# Binder edits against an eCIS core domain-containing protein

The target was an eCIS core domain-containing protein from Sphingomonadales.

Target sequence: MSAHSNHMRSLTPGEIALCRGVFPDALPYEDVRLCDGPAVNDLAERAFHNRNTAITLRRTIYFRVRYCRDFAHAGDEARRLFLHEMTHVWQWRTLGVPRFLLRYGRELAGCRLDAAAMYRYEGDPRPFSRCRLEAQAEMVGDYQRPSLRPLIAPRLQGTGLYGL

Starting antibody Fv, numbered sequentially along each chain: VH: QVQLVQSGAEVKKPGASVKVSCKASGYFFIFSIVNWVRQATGQGLEWMGGMNVFTKVTGYAQKFQGRVTMTTNTAISTAYMELSSLRSEDTAVYYCVRGPLMGFWSRGPEPFDPWGQGTLVTVSS VL: QSVLTQPPSASGTPGQRVTISCSGSSSNIDLNDVSWYQQLPGTAPKLLIYSNDYRASGVPDRFSGSKSGTSASLAIGGLQSEDEADYYCAAADSSDKDRRVFGGGTRLTVL

In silico complex, binder last:
């Protein structure tokens, strides 16, 4: 059974509209590419062997699971994943390649044996900009859930994310 | 294709040491945690410790502190667990198991997957 | 004694729904994600459930997980003879920064 189409596509108009409601900066949405599978990218393929749900390399998002042809009309979990990965597009652009890689490496080195710590924001008093990169992406995605908004909204104040 | 292959069964006398190897293939070994879990015959699973392959940071269960050493050779994608001062109650199957470390993803990677096939270590006088 | 408490055995007949409990504390199950493992006789454990309720790849949808407070649960619906195995819950334990804890295991018998 073929698991992936490996076809690269651009964002849909609905997906762009969704992201414009989230991110404060003018992202290069026309340059973003989505792929159901690793395509011919060796790093994405190896990440999938490490069981990554998805991987974002600058402006390209490779999905191992939960790919949708239009995330604007997808269910909550798929839309949350999409916004999590779009946050990485935003982070790559904001930090640039060298700073993104250096920061990610430092955060990885600090997690010891608990990989879930990279994603955890609950109980962490730091402002959004000082949270780990994966925790930032989790907060942006989780804000889609009304039950989590009271927890996350104070952390997003002053960031411009979601107009906050 | 993603797999962990362990060294073969060992028979040791009390007071000796054993070193079990675990060769990884099919994934980015350096972006992983290798855990060691043992299971005595008819008993449950017992976490012994783990190693962040990227940083070389180790964490050992208190019960094994002072007797266990976990190391890696990243050039050959192999992890090692050495247990010293063996006793008869150390007779067990020893598993290496991948713990997830990192990726650009939501909710993190799957825990404890895959498992090695196990290495039986028998400690007898 | 295991840090996470599971019943030592469970049983059911084909087609039934069986639930296996896993009781812990605020430092483990409450604060950390729960995973579940199946161990068939003579084999290494296999991941069933991660992140409390997500099925691992290839696991039938009759397996489901849940978590409430300091307790977690594995449910097996439409019980089949091949489900006869040992089942273990696991979690990190925040009282020790590196510690991983397993339940004592539950032997499921399909009658």
């Amino acid at each position: 059974m073929s698991a992936h189409s490996n076809h690269m596509r651009s964002l849909t108009p609905g997906e762009i509209a969704l992201c414009r409601g989230v991110f404060p900066d003018a992202l290069p949405y026309e340059d973003v590419r989505l792929c159901d599978g690793p395509a011919v990218n060796d790093l994405a393929e190896r990440a999938f062997h490490n069981r990554n749900t998805a991987i974002t390399l600058r402006r390209t998002i490779y999905f191992r699971v939960r790919y949708c042809r239009d995330f604007a009309h997808a269910g909550d979990e798929a839309r949350r994943l999409f916004l999590h990965e779009m946050t990485h597009v935003w982070q790559w652009r904001t930090l640039g390649v060298p700073r993104f890689l250096l920061r990610y490496g430092r955060e990885l080195a600090g997690c010891r044996l608990d990989a879930a710590a990279m994603y955890r924001y609950e109980g962490d008093p730091r402002p959004f900009s000082r949270c780990r990169l994966e925790a930032q992406a989790e907060m942006v995605g989780d804000y889609q859930r009304p039950s989590l908004r009271p927890l996350i909204a104070p952390r997003l104040q002053g960031t411009g994310l979601y107009g906050l | 294709q993603v797999q962990l292959v362990q060294s073969g069964a060992e028979v040791k006398k009390p007071g000796a040491s054993v070193k079990v190897s675990c060769k990884a293939s099919g994934y980015f070994f350096i972006f992983s945690i290798v855990n060691w879990v043992r299971q005595a015959t008819g008993q449950g699973l017992e976490w012994m410790g783990g190693m962040n392959v990227f940083t070389k940071v180790t964490g050992y269960a208190q019960k094994f502190q002072g007797r266990v050493t976990m190391t890696t050779n990243t050039a050959i994608s192999t992890a090692y667990m050495e247990l010293s001062s063996l006793r008869s109650e150390d007779t067990a199957v020893y598993y290496c198991v991948r713990g997830p470390l990192m990726g650009f993803w939501s909710r993190g990677p799957e825990p404890f997957d895959p498992w090695g096939q196990g290495t039986l270590v028998t400690v007898s006088s | 004694q295991s840090v996470l408490t599971q019943p030592p055995s469970a049983s059911g007949t084909p087609g039934q729904r069986v639930t296996i409990s896993c009781s812990g504390s605020s430092s483990n199950i409450d604060l950390n994600d729960v995973s579940w493992y199946q161990q068939l006789p003579g084999t290494a454990p296999k991941l069933l459930i991660y992140s409390n309720d997500y099925r691992a790849s290839g696991v039938p949808d009759r397996f489901s997980g849940s978590k409430s407070g300091t307790s977690a649960s594995l449910a097996i619906g439409g019980l089949q003879s091949e489900d006869e195995a040992d089942y273990y819950c696991a979690a990190a334990d925040s009282s020790d920064k590196d510690r991983r804890v397993f339940g004592g295991g539950t032997r499921l018998t399909v009658l």

Every structure and binding outcome below was computed, and is a plausible estimate rather than a measurement.

## Heavy-chain G99Q, W105G and R107K

The candidate carrying heavy-chain G99Q, W105G and R107K, all in CDR-H3, outperformed the starting design in predicted binding. The bulky tryptophan at position 105 had only grazed the target, whereas glycine formed backbone hydrogen bonds with target H84, Y119 and E134. Removing the side chain may have let the loop approach these polar groups.

At position 107, arginine had formed salt bridges with target E138 and D142 while lying near the like-charged R80; lysine instead packed against target Y119. The new glutamine at 99 brushed target L113 and A115, where glycine had made no steady contact. No edit could be credited alone, and all three were carried forward.

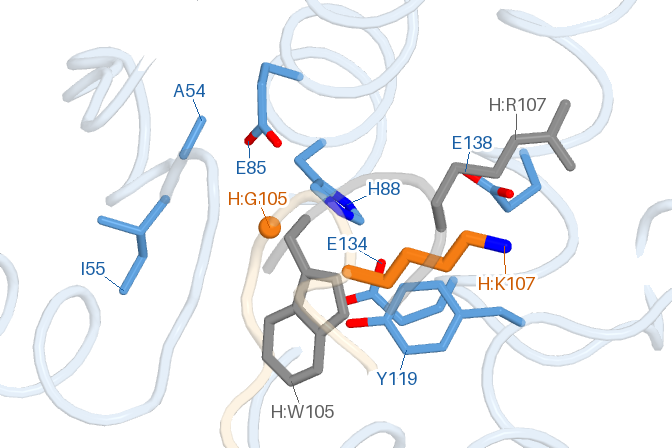
Heavy-chain W105G and R107K, with old side chains in gray, new ones in orange, and target residues including Y119, E134 and E138 in blue. Only one of the repeated predictions is pictured each time, with dashes for its possible hydrogen bonds; the discussion ignores those that don't recur across predictions.

## Heavy-chain F28G

Introducing heavy-chain F28G gave looser predicted binding than the best design so far. This CDR-H1 phenylalanine had rested against the helical target residues L43 and R46, with a backbone hydrogen bond to target N50. Glycine kept only a faint contact with R46. Nearby, heavy-chain Y27 and F31 lost contacts with target H49 and N50, respectively. New hydrogen bonds from CDR-H3 apparently did not make up for the missing hydrophobic ring.

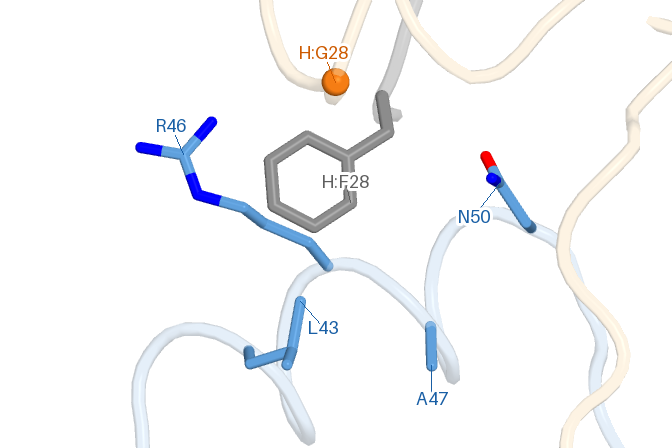
Heavy-chain F28G beside target L43, R46, A47 and N50.

## Heavy-chain F28D, F54V and G105M

For heavy-chain F28D, F54V and G105M together, the prediction was strongly unfavorable relative to the best design so far. The complex could not be modelled reliably, so only the former contacts offered clues. The edits removed the rings that had lain against target L43 and R46 (position 28) and L108 (position 54, in CDR-H2). They also placed a long side chain where glycine had bonded through its backbone. Any of these could have contributed.

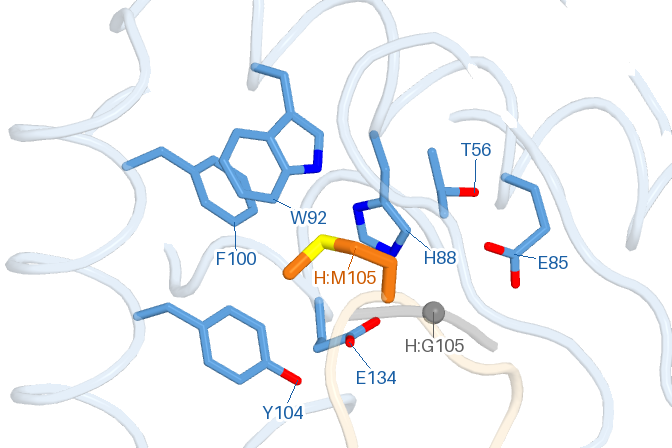
Heavy-chain G105M among target residues including E85, H88, Y104 and E134.

## Light-chain D98Q

With light-chain D98Q, the complex was predicted to form far less readily than with the best design so far. The CDR-L3 aspartate had formed a salt bridge with target R112 and touched L113; neutral glutamine lay against target D114 instead. Heavy-chain T58 and light-chain K97 also lost their contacts with R112, and light-chain R100 lost its hydrogen bond to the L113 backbone. The charge pair probably helped position this target loop between the two chains.

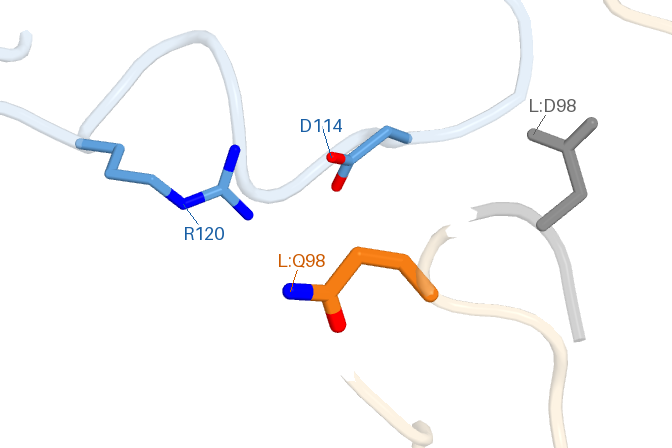
Light-chain D98Q near target D114 and R120, with the old binder superposed on the new pose.

## Heavy-chain N52L and K107R with light-chain D98V

In silico, heavy-chain N52L and K107R with light-chain D98V lowered affinity relative to the best design so far. In CDR-H2, leucine exchanged the asparagine's hydrogen bond to the target R112 backbone for packing against L108. The restored arginine kept contact with target Y119 and added A116. Valine still touched target R112 and L113 but could not form the salt bridge. That loss may again have mattered, although its effect was not isolated.

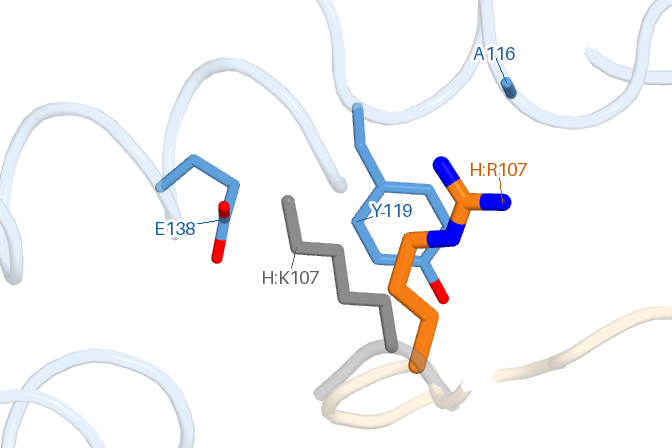
Heavy-chain K107R with target A116, Y119 and E138.

## Light-chain L31Y

Light-chain L31Y was expected to leave binding about level with the best design so far. The CDR-L1 leucine had scarcely reached target R120, whereas tyrosine packed against it. Aromatic rings often pair well with arginine, but this contact brought no evident benefit, and the edit was not kept.

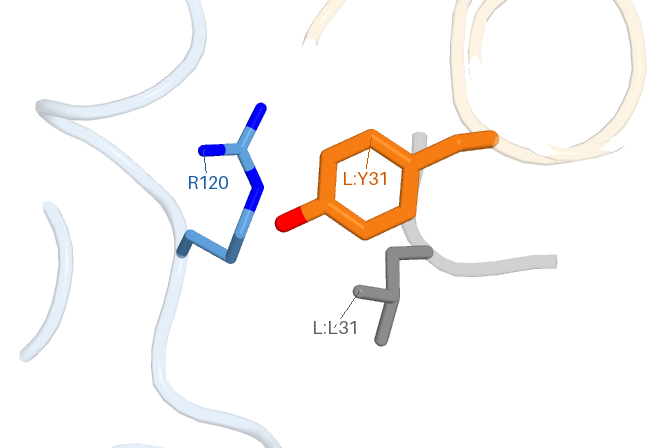
Light-chain L31Y beside target R120.

## Heavy-chain G26A and I33E with light-chain R100E

The candidate combining heavy-chain G26A and I33E with light-chain R100E fell far short of the best design so far in predicted binding. It yielded no trustworthy pose. Previously, in CDR-H1, the G26 backbone had bonded to target H49 and I33 had packed against target L113, whose backbone accepted a hydrogen bond from light-chain R100. Glutamate would plausibly serve poorly both as a hydrophobic partner and in place of a hydrogen-bond donor.

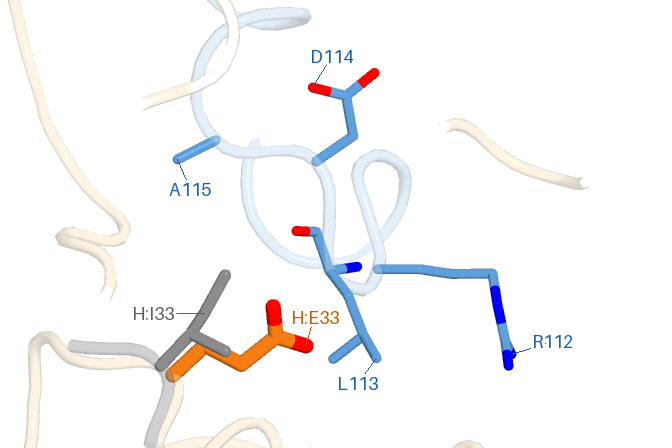
Heavy-chain I33E near target R112, L113 and D114, with the variant superposed on the earlier design's pose.

## Heavy-chain F28H

Introducing heavy-chain F28H loosened predicted binding compared with the best design so far. Histidine preserved packing against target R46 but lost the contact with L43 and the backbone hydrogen bond to N50. Taken with the glycine result, this suggested that the site preferred a large hydrophobic side chain, for which a smaller, polar ring was insufficient.

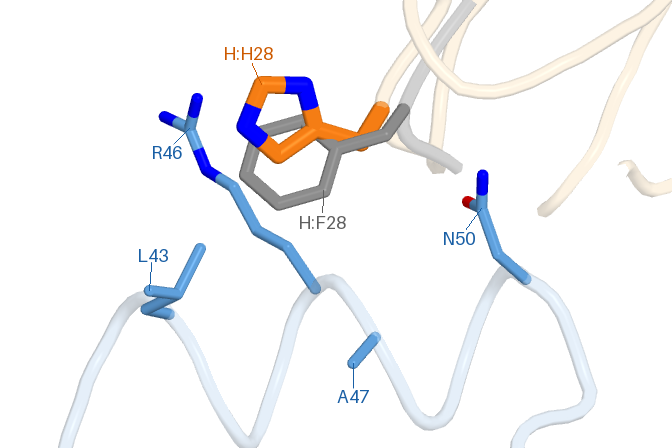
Heavy-chain F28H beside target L43, R46, A47 and N50.

## Heavy-chain M102S

For heavy-chain M102S, the prediction was strongly favorable relative to the best design so far. The CDR-H3 methionine had packed against target N52, whereas serine only brushed target N52, Y104 and Y119. Elsewhere, heavy-chain T55, V57 and P109 gained packing against target L108, A109 and R51, respectively, while heavy-chain N52 and L101 each lost a contact.

Serine's own contacts did not explain so large a gain; the smaller residue may have let the surrounding loops settle more closely. The edit was carried forward.

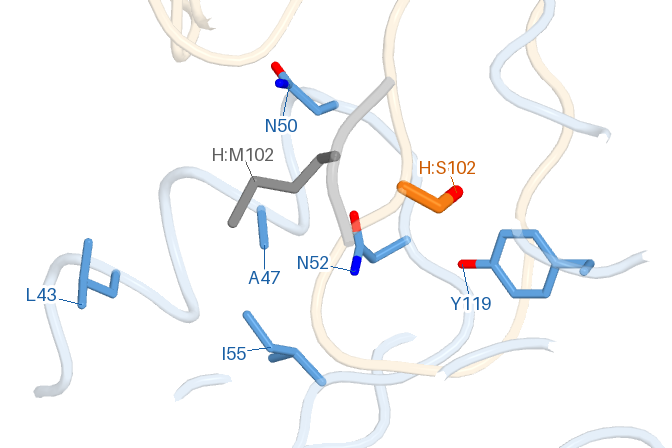
Heavy-chain M102S among target residues including N50, N52, I55 and Y119.

## Heavy-chain F31Y and F104P with light-chain A92S

With heavy-chain F31Y and F104P and light-chain A92S, the complex was predicted to form much less readily than with the best design so far. In CDR-H3, F104 had nestled among target I55, F100, L101 and Y104, its backbone bonding to T56 and Y104. Proline lay against target L81 and H84 instead, suggesting a displaced loop. Tyrosine at CDR-H1 position 31 kept the backbone bond to target N50 but lost packing against L108. Light-chain position 92 made no persistent contact before or after.

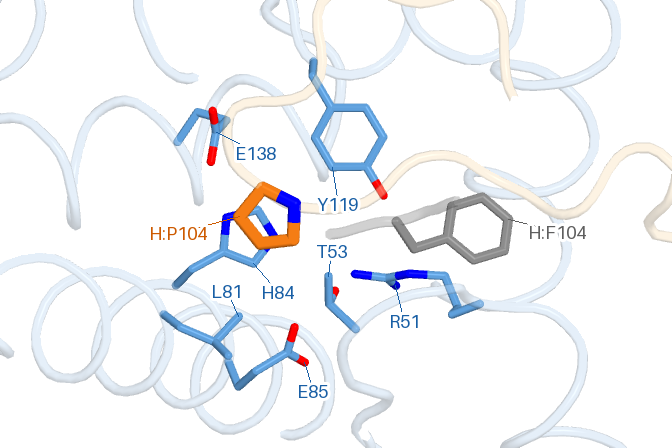
Heavy-chain F104P near target L81, H84 and E85, with the old binder superposed on the new pose.

## Heavy-chain F104P

In silico, heavy-chain F104P alone reduced affinity relative to the best design so far. Here proline retained the backbone bond to target T56 and packing against F100 and Y104, but no longer reached I55 or L101. Its small ring probably filled this hydrophobic site less completely. The penalty was milder than for the preceding candidate, suggesting that the accompanying edits had added to the loss there.

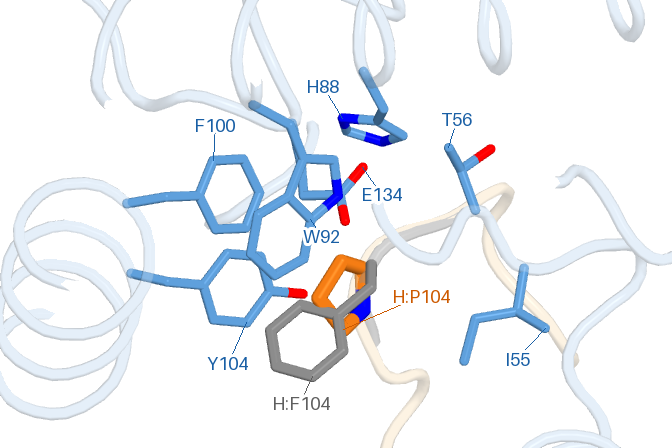
Heavy-chain F104P among target residues including I55, T56, F100 and Y104.

## Heavy-chain S32Y, T55L and V57T

Heavy-chain S32Y, T55L and V57T were expected to weaken binding greatly compared with the best design so far. No dependable arrangement of the complex emerged. In CDR-H2, T55 had rested against target L108 and A109, and V57 against A109 and R112; S32 in CDR-H1 had lacked a steady contact. Added bulk at 32 or 55, or added polarity at 57, might have disturbed the fit.

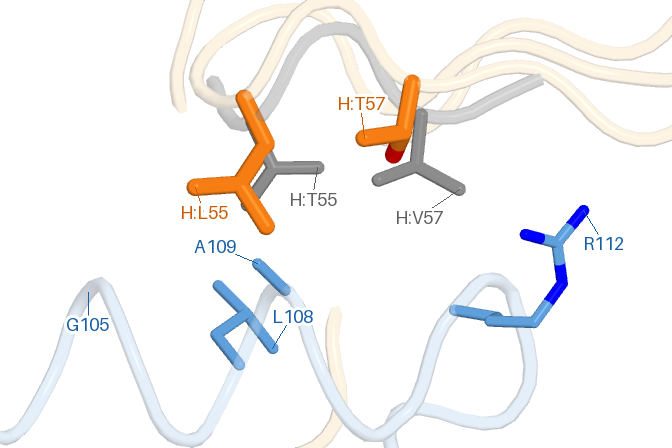
Heavy-chain T55L and V57T near target L108, A109 and R112, with the variant superposed on the earlier design's pose.

## Heavy-chain G26H, G50N and F104T

The candidate with heavy-chain G26H, G50N and F104T greatly underperformed the best design so far in predicted binding. Its placement on the target was uncertain. The glycines at 26 and 50 had lightly touched target H49 and L113, respectively, and larger residues may have crowded those sites. Threonine also removed the well-packed ring at 104, but the effects could not be separated.

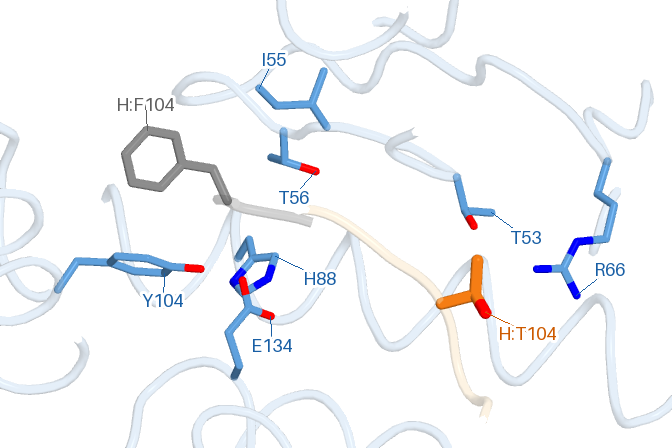
Heavy-chain F104T near target I55, T56 and Y104, with the variant superposed on the earlier design's pose.

## Heavy-chain G26R, G50R and T58V

Introducing heavy-chain G26R, G50R and T58V gave far looser predicted binding than the best design so far. Again, the new contacts could not be assigned. Long, charged side chains replaced the same two glycines, possibly causing crowding or repulsion from target arginines. In CDR-H2, T58 had bonded to target R112 through its backbone, which valine could in principle also do.

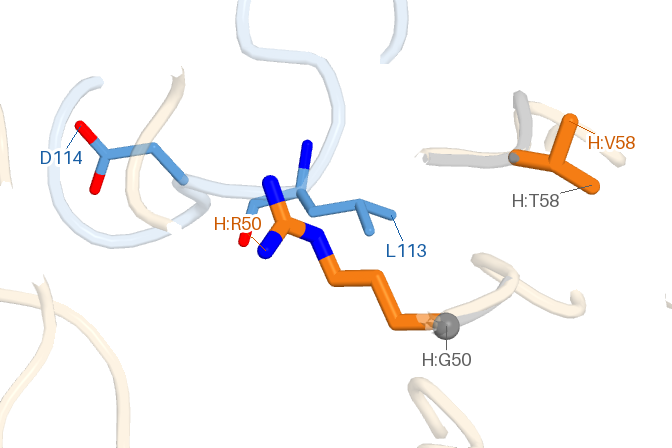
Heavy-chain T58V and G50R near target L113 and D114, with the variant superposed on the earlier design's pose.

## The resulting design and the target's preferences

The best design overall carried heavy-chain G99Q, M102S, W105G and R107K. Its interface was modelled with confidence, and its predicted binding far exceeded that of the start.

Final sequence: VH: QVQLVQSGAEVKKPGASVKVSCKASGYFFIFSIVNWVRQATGQGLEWMGGMNVFTKVTGYAQKFQGRVTMTTNTAISTAYMELSSLRSEDTAVYYCVRQPLSGFGSKGPEPFDPWGQGTLVTVSS VL: QSVLTQPPSASGTPGQRVTISCSGSSSNIDLNDVSWYQQLPGTAPKLLIYSNDYRASGVPDRFSGSKSGTSASLAIGGLQSEDEADYYCAAADSSDKDRRVFGGGTRLTVL

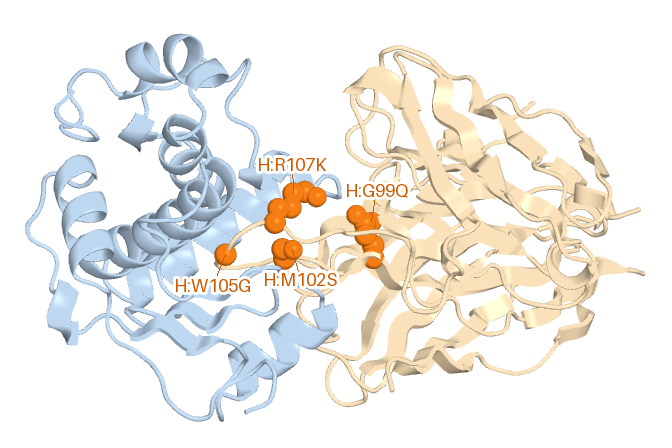
The whole final complex, with the target in pale blue, the binder in pale orange and side chains differing from the start as orange spheres.

The predictions favored large hydrophobic rings at two heavy-chain positions: F28 against target L43 and R46, and F104 among target I55, F100, L101 and Y104. Around the latter they favored small residues, clearly serine at 102 and probably glycine at 105, whose backbone bonded to target Y119 and E134. That glycine, like heavy-chain Q99 and K107, was supported only as part of a combination.

At target R112 and L113, the predictions favored an acidic side chain at light-chain 98. Combined edits suggested, less certainly, keeping hydrophobic heavy-chain I33, hydrogen-bonding light-chain R100 and the existing CDR-H2 packing near target L108 and A109.

The predictions argued against shrinking either anchoring phenylalanine or neutralizing light-chain D98 and, more tentatively, against enlarging the heavy-chain glycines at 26, 50 and 105. Extra packing against target R120 offered no predicted advantage.